# Tuning a minibinder against a PaaI family thioesterase

The target is a PaaI family thioesterase from Acidobacteriota.

Target sequence: MSDQATAGGSTLFQRMMQRRPPVGDLIGFEVTEAGDGHTVVALQAGAQHFNPMGTLHGGILCDIADAAMGIAFASTLGPGESFTTVELKINFLRPVRQAQLRAEGRVVQRGRTIGYVECGITDDNGKLIAKSNSTCLVLRGEQAAGR

Starting minibinder: MALAEAKVQLSKNIILTAEIYRTEDGRFQLLAYRQIFDDDGRERPVYLANALLDTFDEAVAQMKEVYAEQLEKYGVSASEVVFKDLRALQ

Structure prediction before any mutation:
């Protein structure tokens, strides 16, 4: 950080990476790649993530998909921009117990105001566990304040 | 601030940087990223790690793994890496 006058301020993405969100630490996922509209989130799924039936709680899959897509979208934002997710859909395709999960979020379309993001979650055998998408809204000016 | 920092030039406009921070709960955060450096600033970081480790040594070990992969990918020698242990300055 050598020239503060030309930086224009940090981006939301930079702040997110520096200030880890508490939900990620609670669930135990790691961001193993993030930038240029692409994010990989890894989670070692185990008993602490199970529902009462002994399989991975679907909410955990939602959380890592949302993180992968949201961080991917944030990585396309400039200074003074923020975002909010206005729709998220997920399909649970296979039950999971103990597994190394990989959630890969990728921005498919980033317009001036609307973005579309996809995420696939696979296990360490490459089997598709869940598939998700989201629609993101870019916020600027007063709408981005405090975000 | 950072407890340790590593930097290496991977190509003309790409720097690989890693930083280790102490978190409020006493653990260690490793951030490692490629940054494309332009005339006006850093515009496109690509993060390769944002990990939370129990010890400083574990954070350094993971940093070394990230560096080994990136150095091999770009054909850059490990001897070009500048590592600074900043804990004595904190």
């Amino acid at each position: 950080m050598s020239d503060q006058a030309t930086a224009g301020g940090s981006t939301l993405f930079q702040r997110m990476m520096q200030r880890r969100p508490p939900v990620g630490d609670l669930i135990g996922f790691e961001v193993t790649e993030a930038g240029d509209g692409h994010t990989v989130v890894a989670l070692q799924a185990g008993a602490q993530h199970f529902n009462p039936m002994g399989t991975l709680h679907g909410g955990i899959l939602c959380d890592i998909a949302d993180a992968a897509m949201g961080i991917a979208f944030a990585s396309t934002l400039g200074p003074g921009e923020s975002f909010t997710t206005v729709e998220l859909k997920i399909n649970f395709l296979r039950p999971v117990r103990q597994a190394q999960l990989r959630a890969e979020g990728r921005v498919v379309q980033r317009g001036r105001t609307i973005g579309y993001v996809e995420c696939g979650i696979t296990d360490d055998n490459g089997k598709l566990i869940a598939k998700s998408n989201s629609t993101c809204l870019v916020l600027r000016g007063e709408q981005a304040a405090g975000r | 601030m950072a407890l340790a920092e590593a930097k290496v030039q991977l190509s003309k406009n790409i720097i690989l940087t890693a930083e280790i921070y102490r978190t409020e709960d006493g653990r260690f955060q490793l951030l490692a990223y490629r940054q494309i450096f332009d005339d006006d600033g850093r515009e496109r970081p690509v993060y390769l790690a944002n990990a939370l480790l129990d010890t400083f040594d574990e954070a350094v070990a993971q940093m070394k793994e990230v560096y080994a992969e990136q150095l091999e990918k770009y054909g850059v020698s490990a001897s070009e890496v500048v590592f600074k242990d900043l804990r004595a300055l904190q």

All structures and binding outcomes here are computed predictions, and none has been measured.

## Along the binder's fourth strand

The first design makes V46Y on the binder's fourth strand, where valine rests against the target's G35. The prediction for V46Y is that binding goes up. Tyrosine hydrogen-bonds to the target's E33 and H38 and lies across E33 through D36, so it probably helps by pairing a broad ring with a polar tip. This design becomes the template, the best so far, on which further mutations are made.

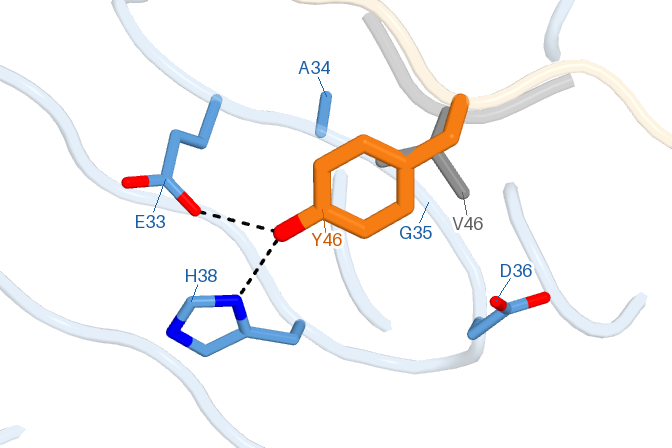
V46Y beside the target's E33 through D36 and H38, with the old side chain gray, the new one orange and target residues blue. The close-ups each come from a single predicted structure, whose polar contacts are dashed; only those that persist from model to model count as bonds in the text.

Next door, Y47M replaces a tyrosine that contacts the target's F13, M17 and A34 and shares a backbone hydrogen bond with A34. With Y47M, predicted binding weakens sharply. No reliable bound arrangement emerges, suggesting that a flexible chain cannot stand in for the ring on this hydrophobic patch.

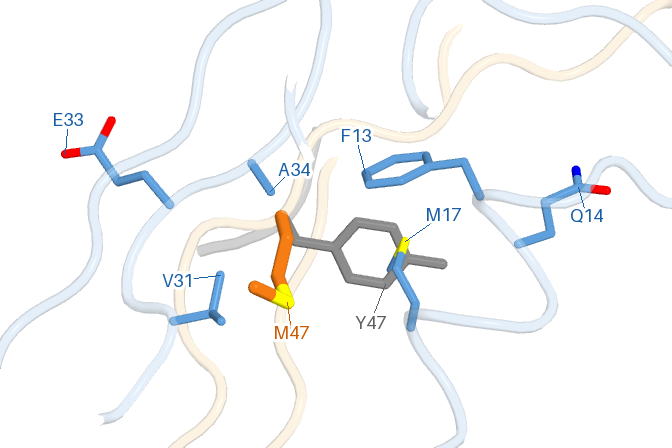
Y47M near the target's F13, M17 and A34.

E43L changes a fourth-strand glutamate that only grazes the target's A5. The computed verdict is inconsequential, and the template stays. Leucine finds no lasting contact, so this position seems peripheral.

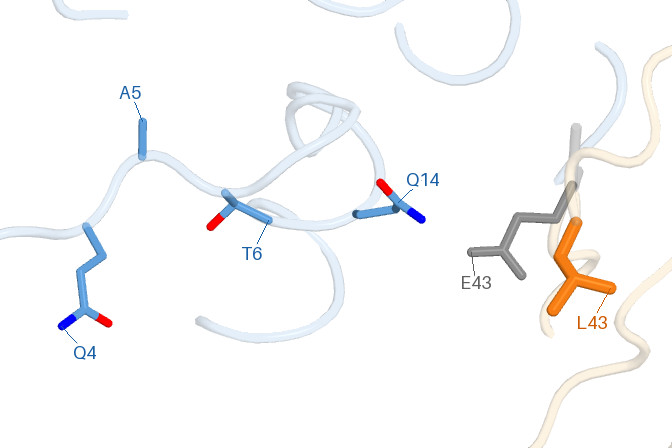
E43L near the target's Q4, A5 and T6.

P45V swaps out a proline that sits against the target's F13. Predicted binding after P45V is much weaker. The complex no longer has a dependable placement; proline's constrained backbone may be needed to position Y46 and Y47.

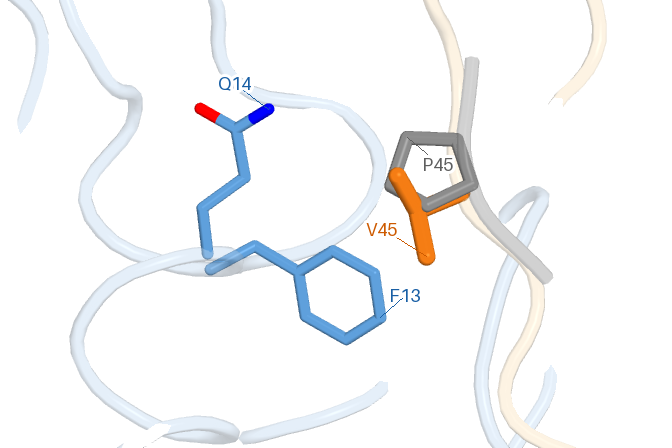
P45V beside the target's F13 and Q14.

Y47W puts a larger aromatic in place of the tyrosine facing the target's F13, M17 and A34. Here the call is that modelled binding is far down, and the docking is uncertain. Taken with Y47M, this suggests that the site needs a particular shape, beyond hydrophobicity or aromaticity.

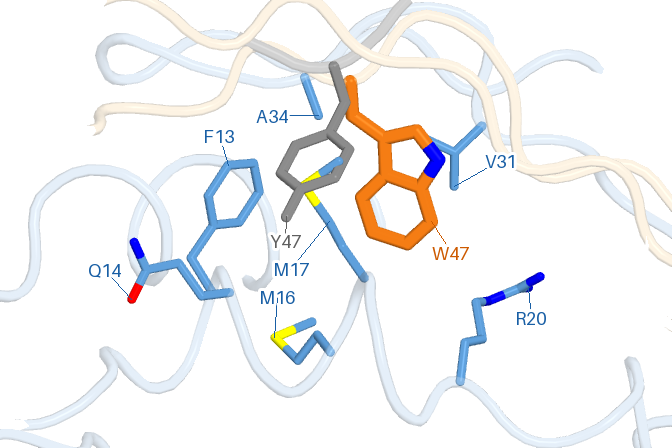
Y47W among the target's F13, M17, V31 and A34.

## The third strand, the helix and their neighbors

Q29L and L52M arrive together. The binder's Q29, on its third strand, hydrogen-bonds to the target's backbone at M17 and Q18 and leans on R20, while L52, on the fourth, brushes R20 and D25. With this pair, predicted binding weakens.

L29 still touches the target's R20 but cannot make side-chain hydrogen bonds, and M52 only skims D25 and E30. The binder's R27 gains a salt bridge to the target's D25, while its N50 stops hydrogen-bonding to R20. The lost polar contacts may be the cost, though neither mutation is isolated.

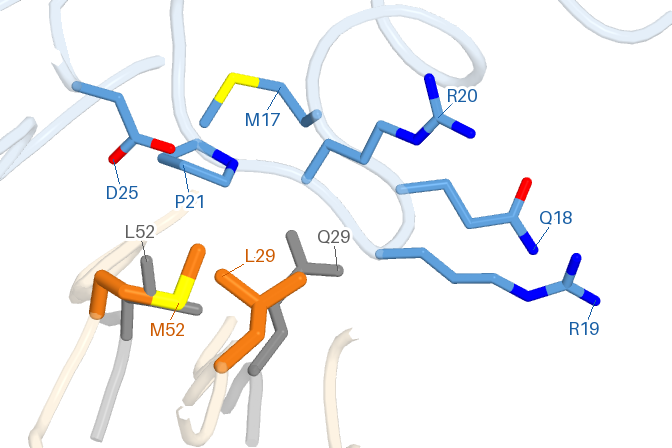
Q29L and L52M near the target's M17, Q18, R20 and D25.

Q62R lies on the binder's first helix, where glutamine just reaches the target's E30. The computed verdict is beneficial. Arginine forms a salt bridge with E30, and the binder's L52 settles against the target's D25. A longer, positive side chain plausibly suits this acidic partner, and Q62R joins V46Y in the template.

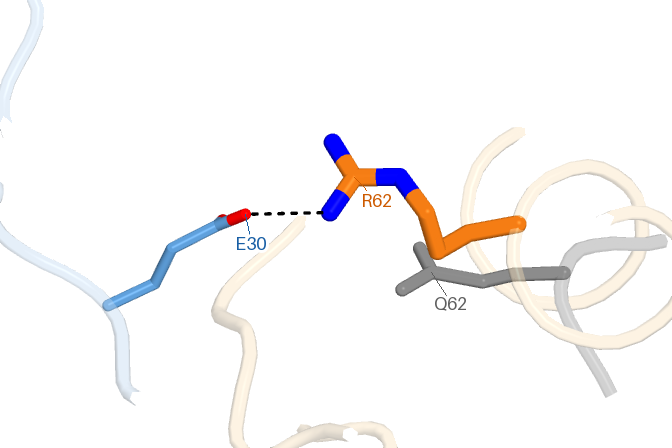
Q62R opposite the target's E30.

Y46E replaces the fourth-strand tyrosine that hydrogen-bonds to the target's E33 and H38 and covers E33 through G35. Predicted binding after Y46E is far weaker, with no trustworthy model of the complex. Losing the ring probably hurts, and a negative charge near the target's E33 and D36 may add repulsion.

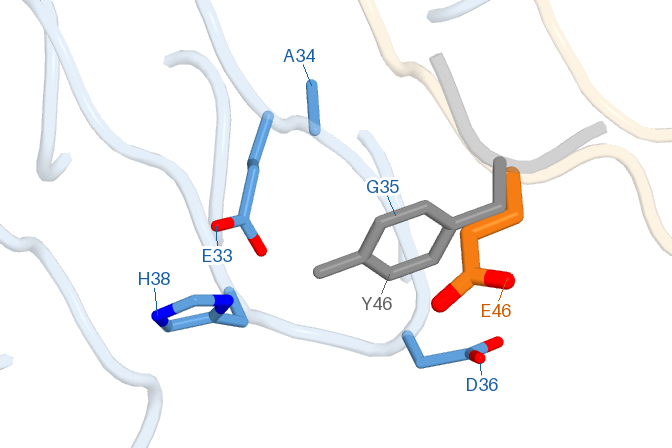
Y46E laid onto the earlier design's pose, beside the target's E33, D36 and H38.

Q29L returns, now with Y33F on the same strand. Q29 bonds to the target's backbone at M17 and Q18, whereas the binder's Y33 has no steady contact with the target. The prediction is that binding goes steeply down, and the binder cannot be placed with confidence. Both designs containing Q29L lose ground, which casts suspicion on leucine, but Y33F could also disturb the binder's own structure.

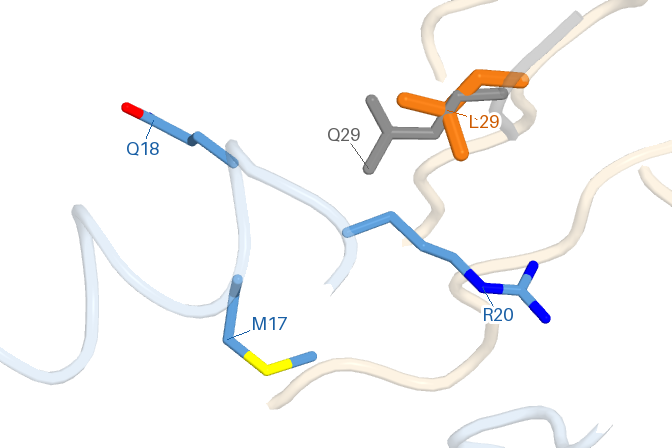
Q29L near the target's M17, Q18 and R20.

Q29H alone tests another replacement for the glutamine facing the target's M17, Q18 and R20. With Q29H, modelled binding holds steady, so the template is unchanged. Histidine touches the target's M17 and Q18 only lightly, while the binder's L31 gains contact with M17. Evidently Q29's hydrogen bonds are dispensable here, so their loss cannot fully explain the leucine designs.

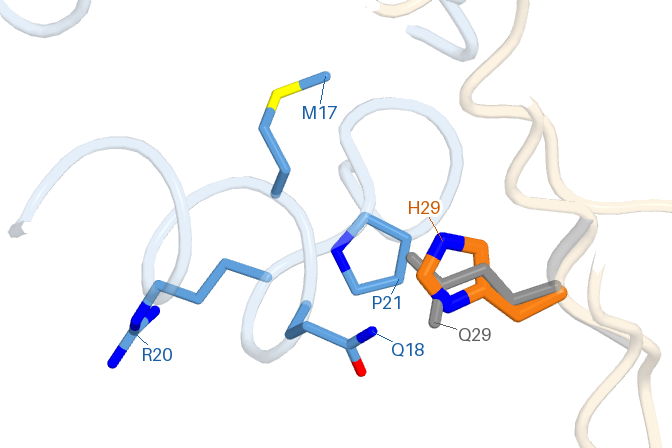
Q29H near the target's M17, Q18 and R20.

## Charges at the edges of the interface

R44N removes a fourth-strand arginine that makes a salt bridge with the target's D36. The computed verdict is neutral, and the mutation is not kept. Asparagine instead contacts the target's T11 and F13, hydrogen-bonding to T11 and to the backbone of S75 and L77. These contacts may offset the lost bridge.

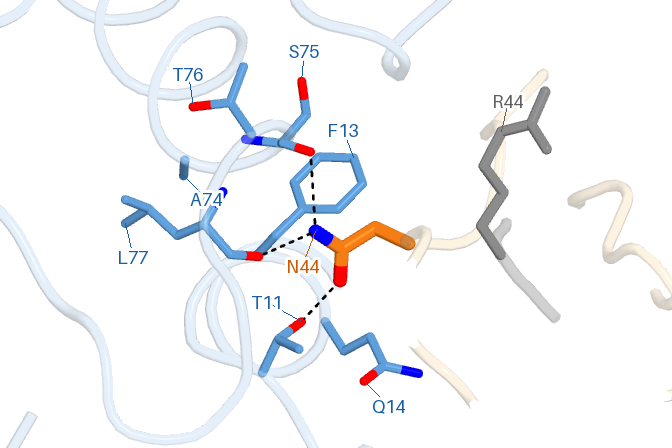
R44N near the target's T11, F13, S75 and L77.

L52R puts a charge where leucine rests against the target's D25. Predicted binding after L52R is about the same, and the template stands. Arginine does form a salt bridge with D25, but the binder's Q29 and N50 lose interactions with the target's R20. The gain and losses may cancel.

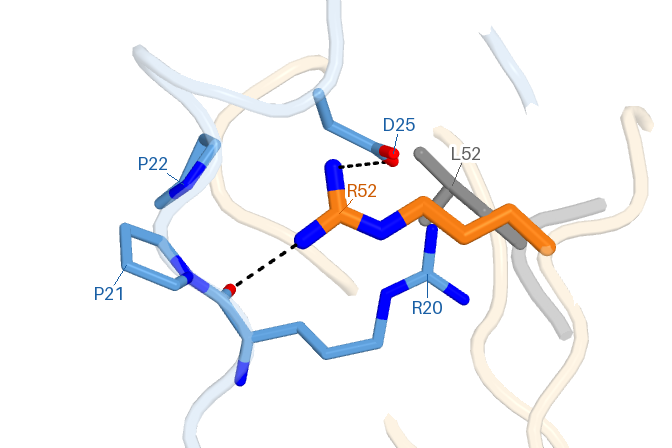
L52R near the target's R20 and D25.

R27H and A51R come as a pair. The binder's R27, on the third strand, grazes the target's D25, and A51, on the fourth, touches E30. The call is that predicted binding goes down. R51 makes a salt bridge to the target's E30, but H27 has no stable contact and N50 loses a hydrogen bond to the target's R20. Since R62 already pairs with E30, another arginine may add little, though the blame cannot be assigned to either mutation.

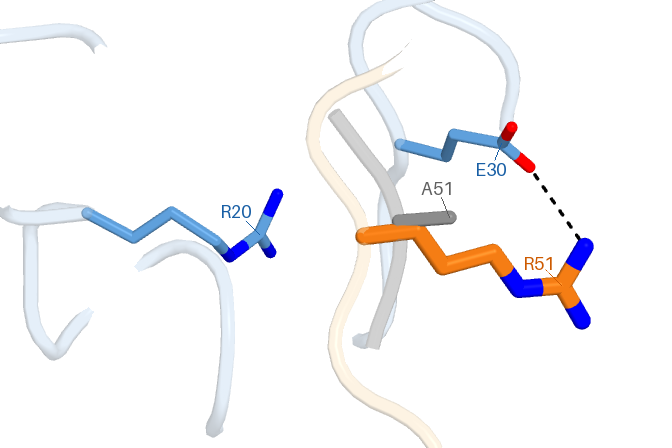
A51R beside the target's R20 and E30.

## Across the fourth strand again

Y46V restores the original valine, removing the ring that meets the target's E33 through G35 and H38. With Y46V, predicted binding weakens greatly. Valine makes only glancing contact with the target's A34, G35 and D36, and the side-chain hydrogen bonds disappear. Tyrosine's reach appears to matter even with R62 present.

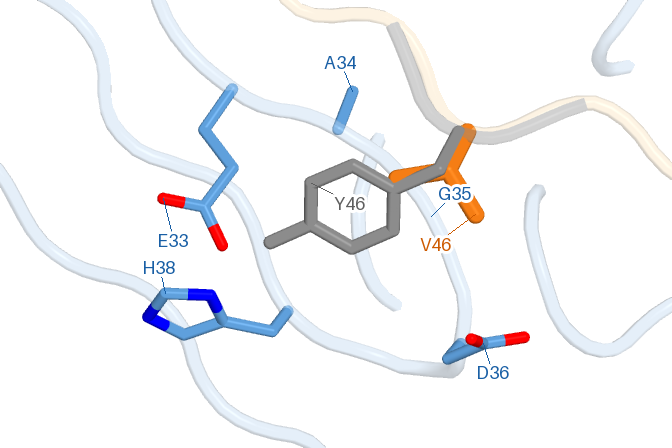
Y46V beside the target's E33 through D36 and H38.

N50E changes an asparagine that touches the target's M17 and hydrogen-bonds to R20 and to the backbone of M17 and V31. The computed verdict is no real change, so N50 stays. Glutamate keeps the backbone pairing with the target's V31 and forms a salt bridge with R20, perhaps compensating for the hydrogen bonds it gives up.

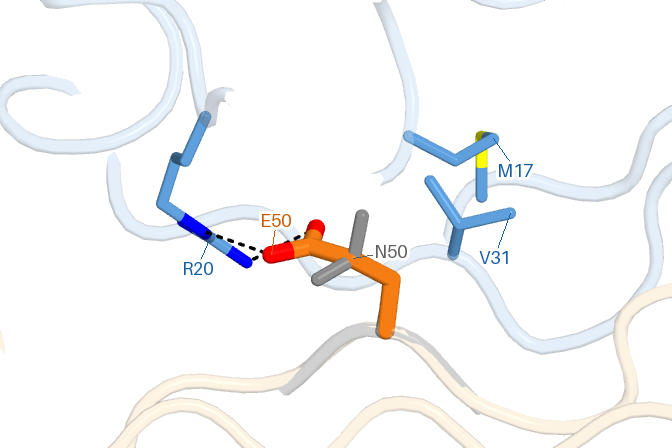
N50E among the target's M17, R20 and V31.

Y46S and Y47I replace both neighboring tyrosines, one facing the target's E33 and H38, the other F13, M17 and A34. Predicted binding after the pair is much weaker, and no convincing complex forms. Their effects cannot be separated, but the result fits the single substitutions at both positions.

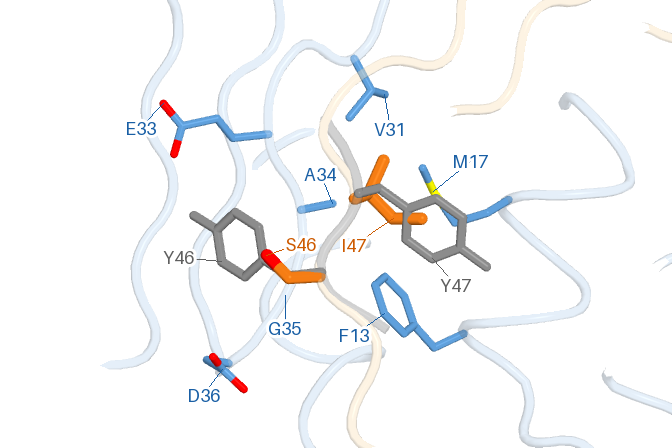
Y47I and Y46S laid onto the earlier design's pose, near the target's F13, M17 and E33 through D36.

L48P alters a leucine that lightly touches the target's V31 and T32. The prediction is that binding goes down. Proline also makes only faint contact, and although a few nearby residues gain contacts, the binder's Y46 loses its hydrogen bond to the target's H38. Proline lacks a backbone NH and may distort the strand here.

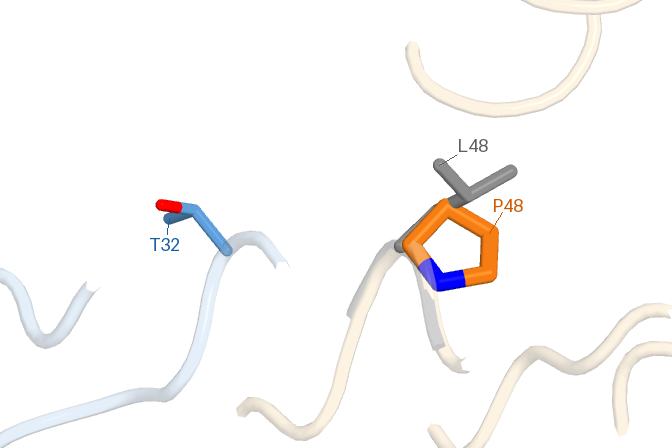
L48P beside the target's T32.

R44K and Y46K put lysines in place of the arginine paired with the target's D36 and the tyrosine bonded to E33 and H38. With both, modelled binding weakens. K44 has no lasting contact, and K46 rests only against the target's G35, despite the acidic residues nearby. Tyrosine's loss is the likelier cause given the earlier designs, although this one does not isolate it.

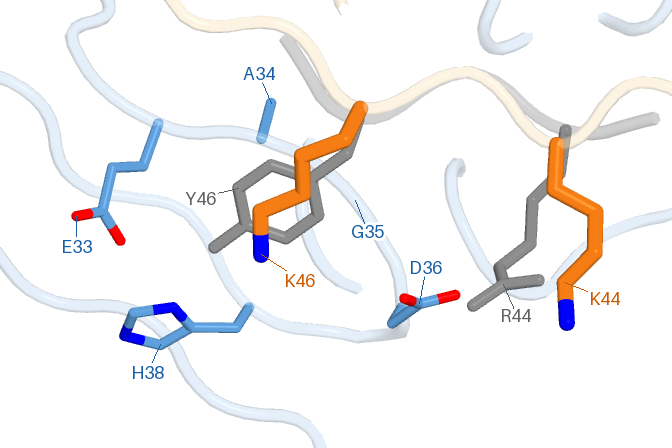
Y46K and R44K near the target's E33, G35, D36 and H38.

E43S and L52V shrink residues at opposite ends of the fourth strand's contact stretch. E43 now has no steady contact, and L52 lies against the target's D25. The computed verdict is beneficial, and both mutations enter the template.

S43 brushes the target's A5, and V52 shifts onto R20. The binder's N50 gains contact with the target's V31 while losing a hydrogen bond to R20. Valine's preference for strands may help, but the contacts offer no clear explanation, and neither mutation is tested alone.

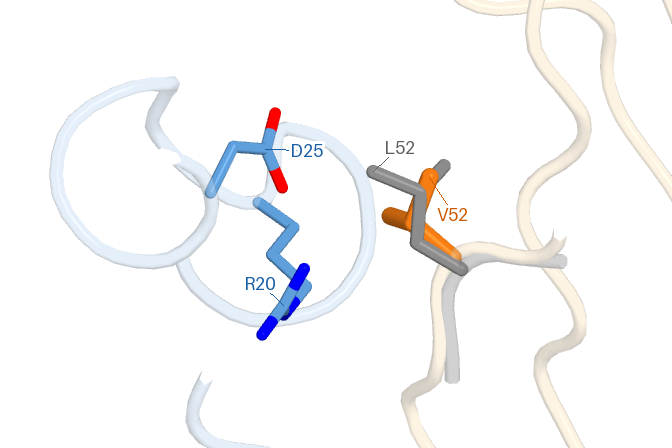
L52V near the target's R20 and D25.

## The whole interface

The best design overall carries E43S, V46Y, L52V and Q62R. It is predicted to bind far better than the starting minibinder, with a confidently modelled interface.

Final minibinder: MALAEAKVQLSKNIILTAEIYRTEDGRFQLLAYRQIFDDDGRSRPYYLANAVLDTFDEAVARMKEVYAEQLEKYGVSASEVVFKDLRALQ

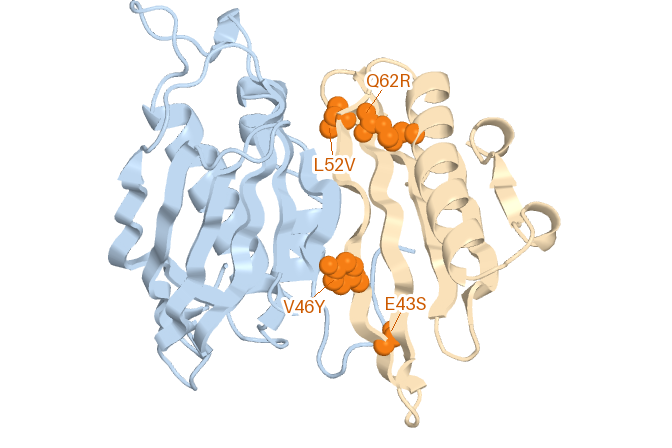
The final complex, with the target pale blue, the binder pale orange and side chains that differ from the start as orange spheres.

The predictions favor a binder whose fourth strand pairs with the target's backbone at V31 and A34, anchored by P45, Y46 and Y47. Proline suits position 45 against the target's F13. Tyrosine at 46 supplies a broad surface and hydrogen bonds to the target's E33 and H38, while tyrosine at 47 fits the F13, M17 and A34 patch. On the binder's helix, arginine at 62 complements the target's E30.

Other positions are more forgiving. The models accept glutamine or histidine at 29, arginine or asparagine at 44, and asparagine or glutamate at 50, and they favor serine at 43 and valine at 52 as a pair. They disfavor every tested replacement of the three anchors, proline at 48, and both combinations containing leucine at 29. A new salt bridge alone is no guarantee of better predicted binding, especially when existing contacts are lost along the way.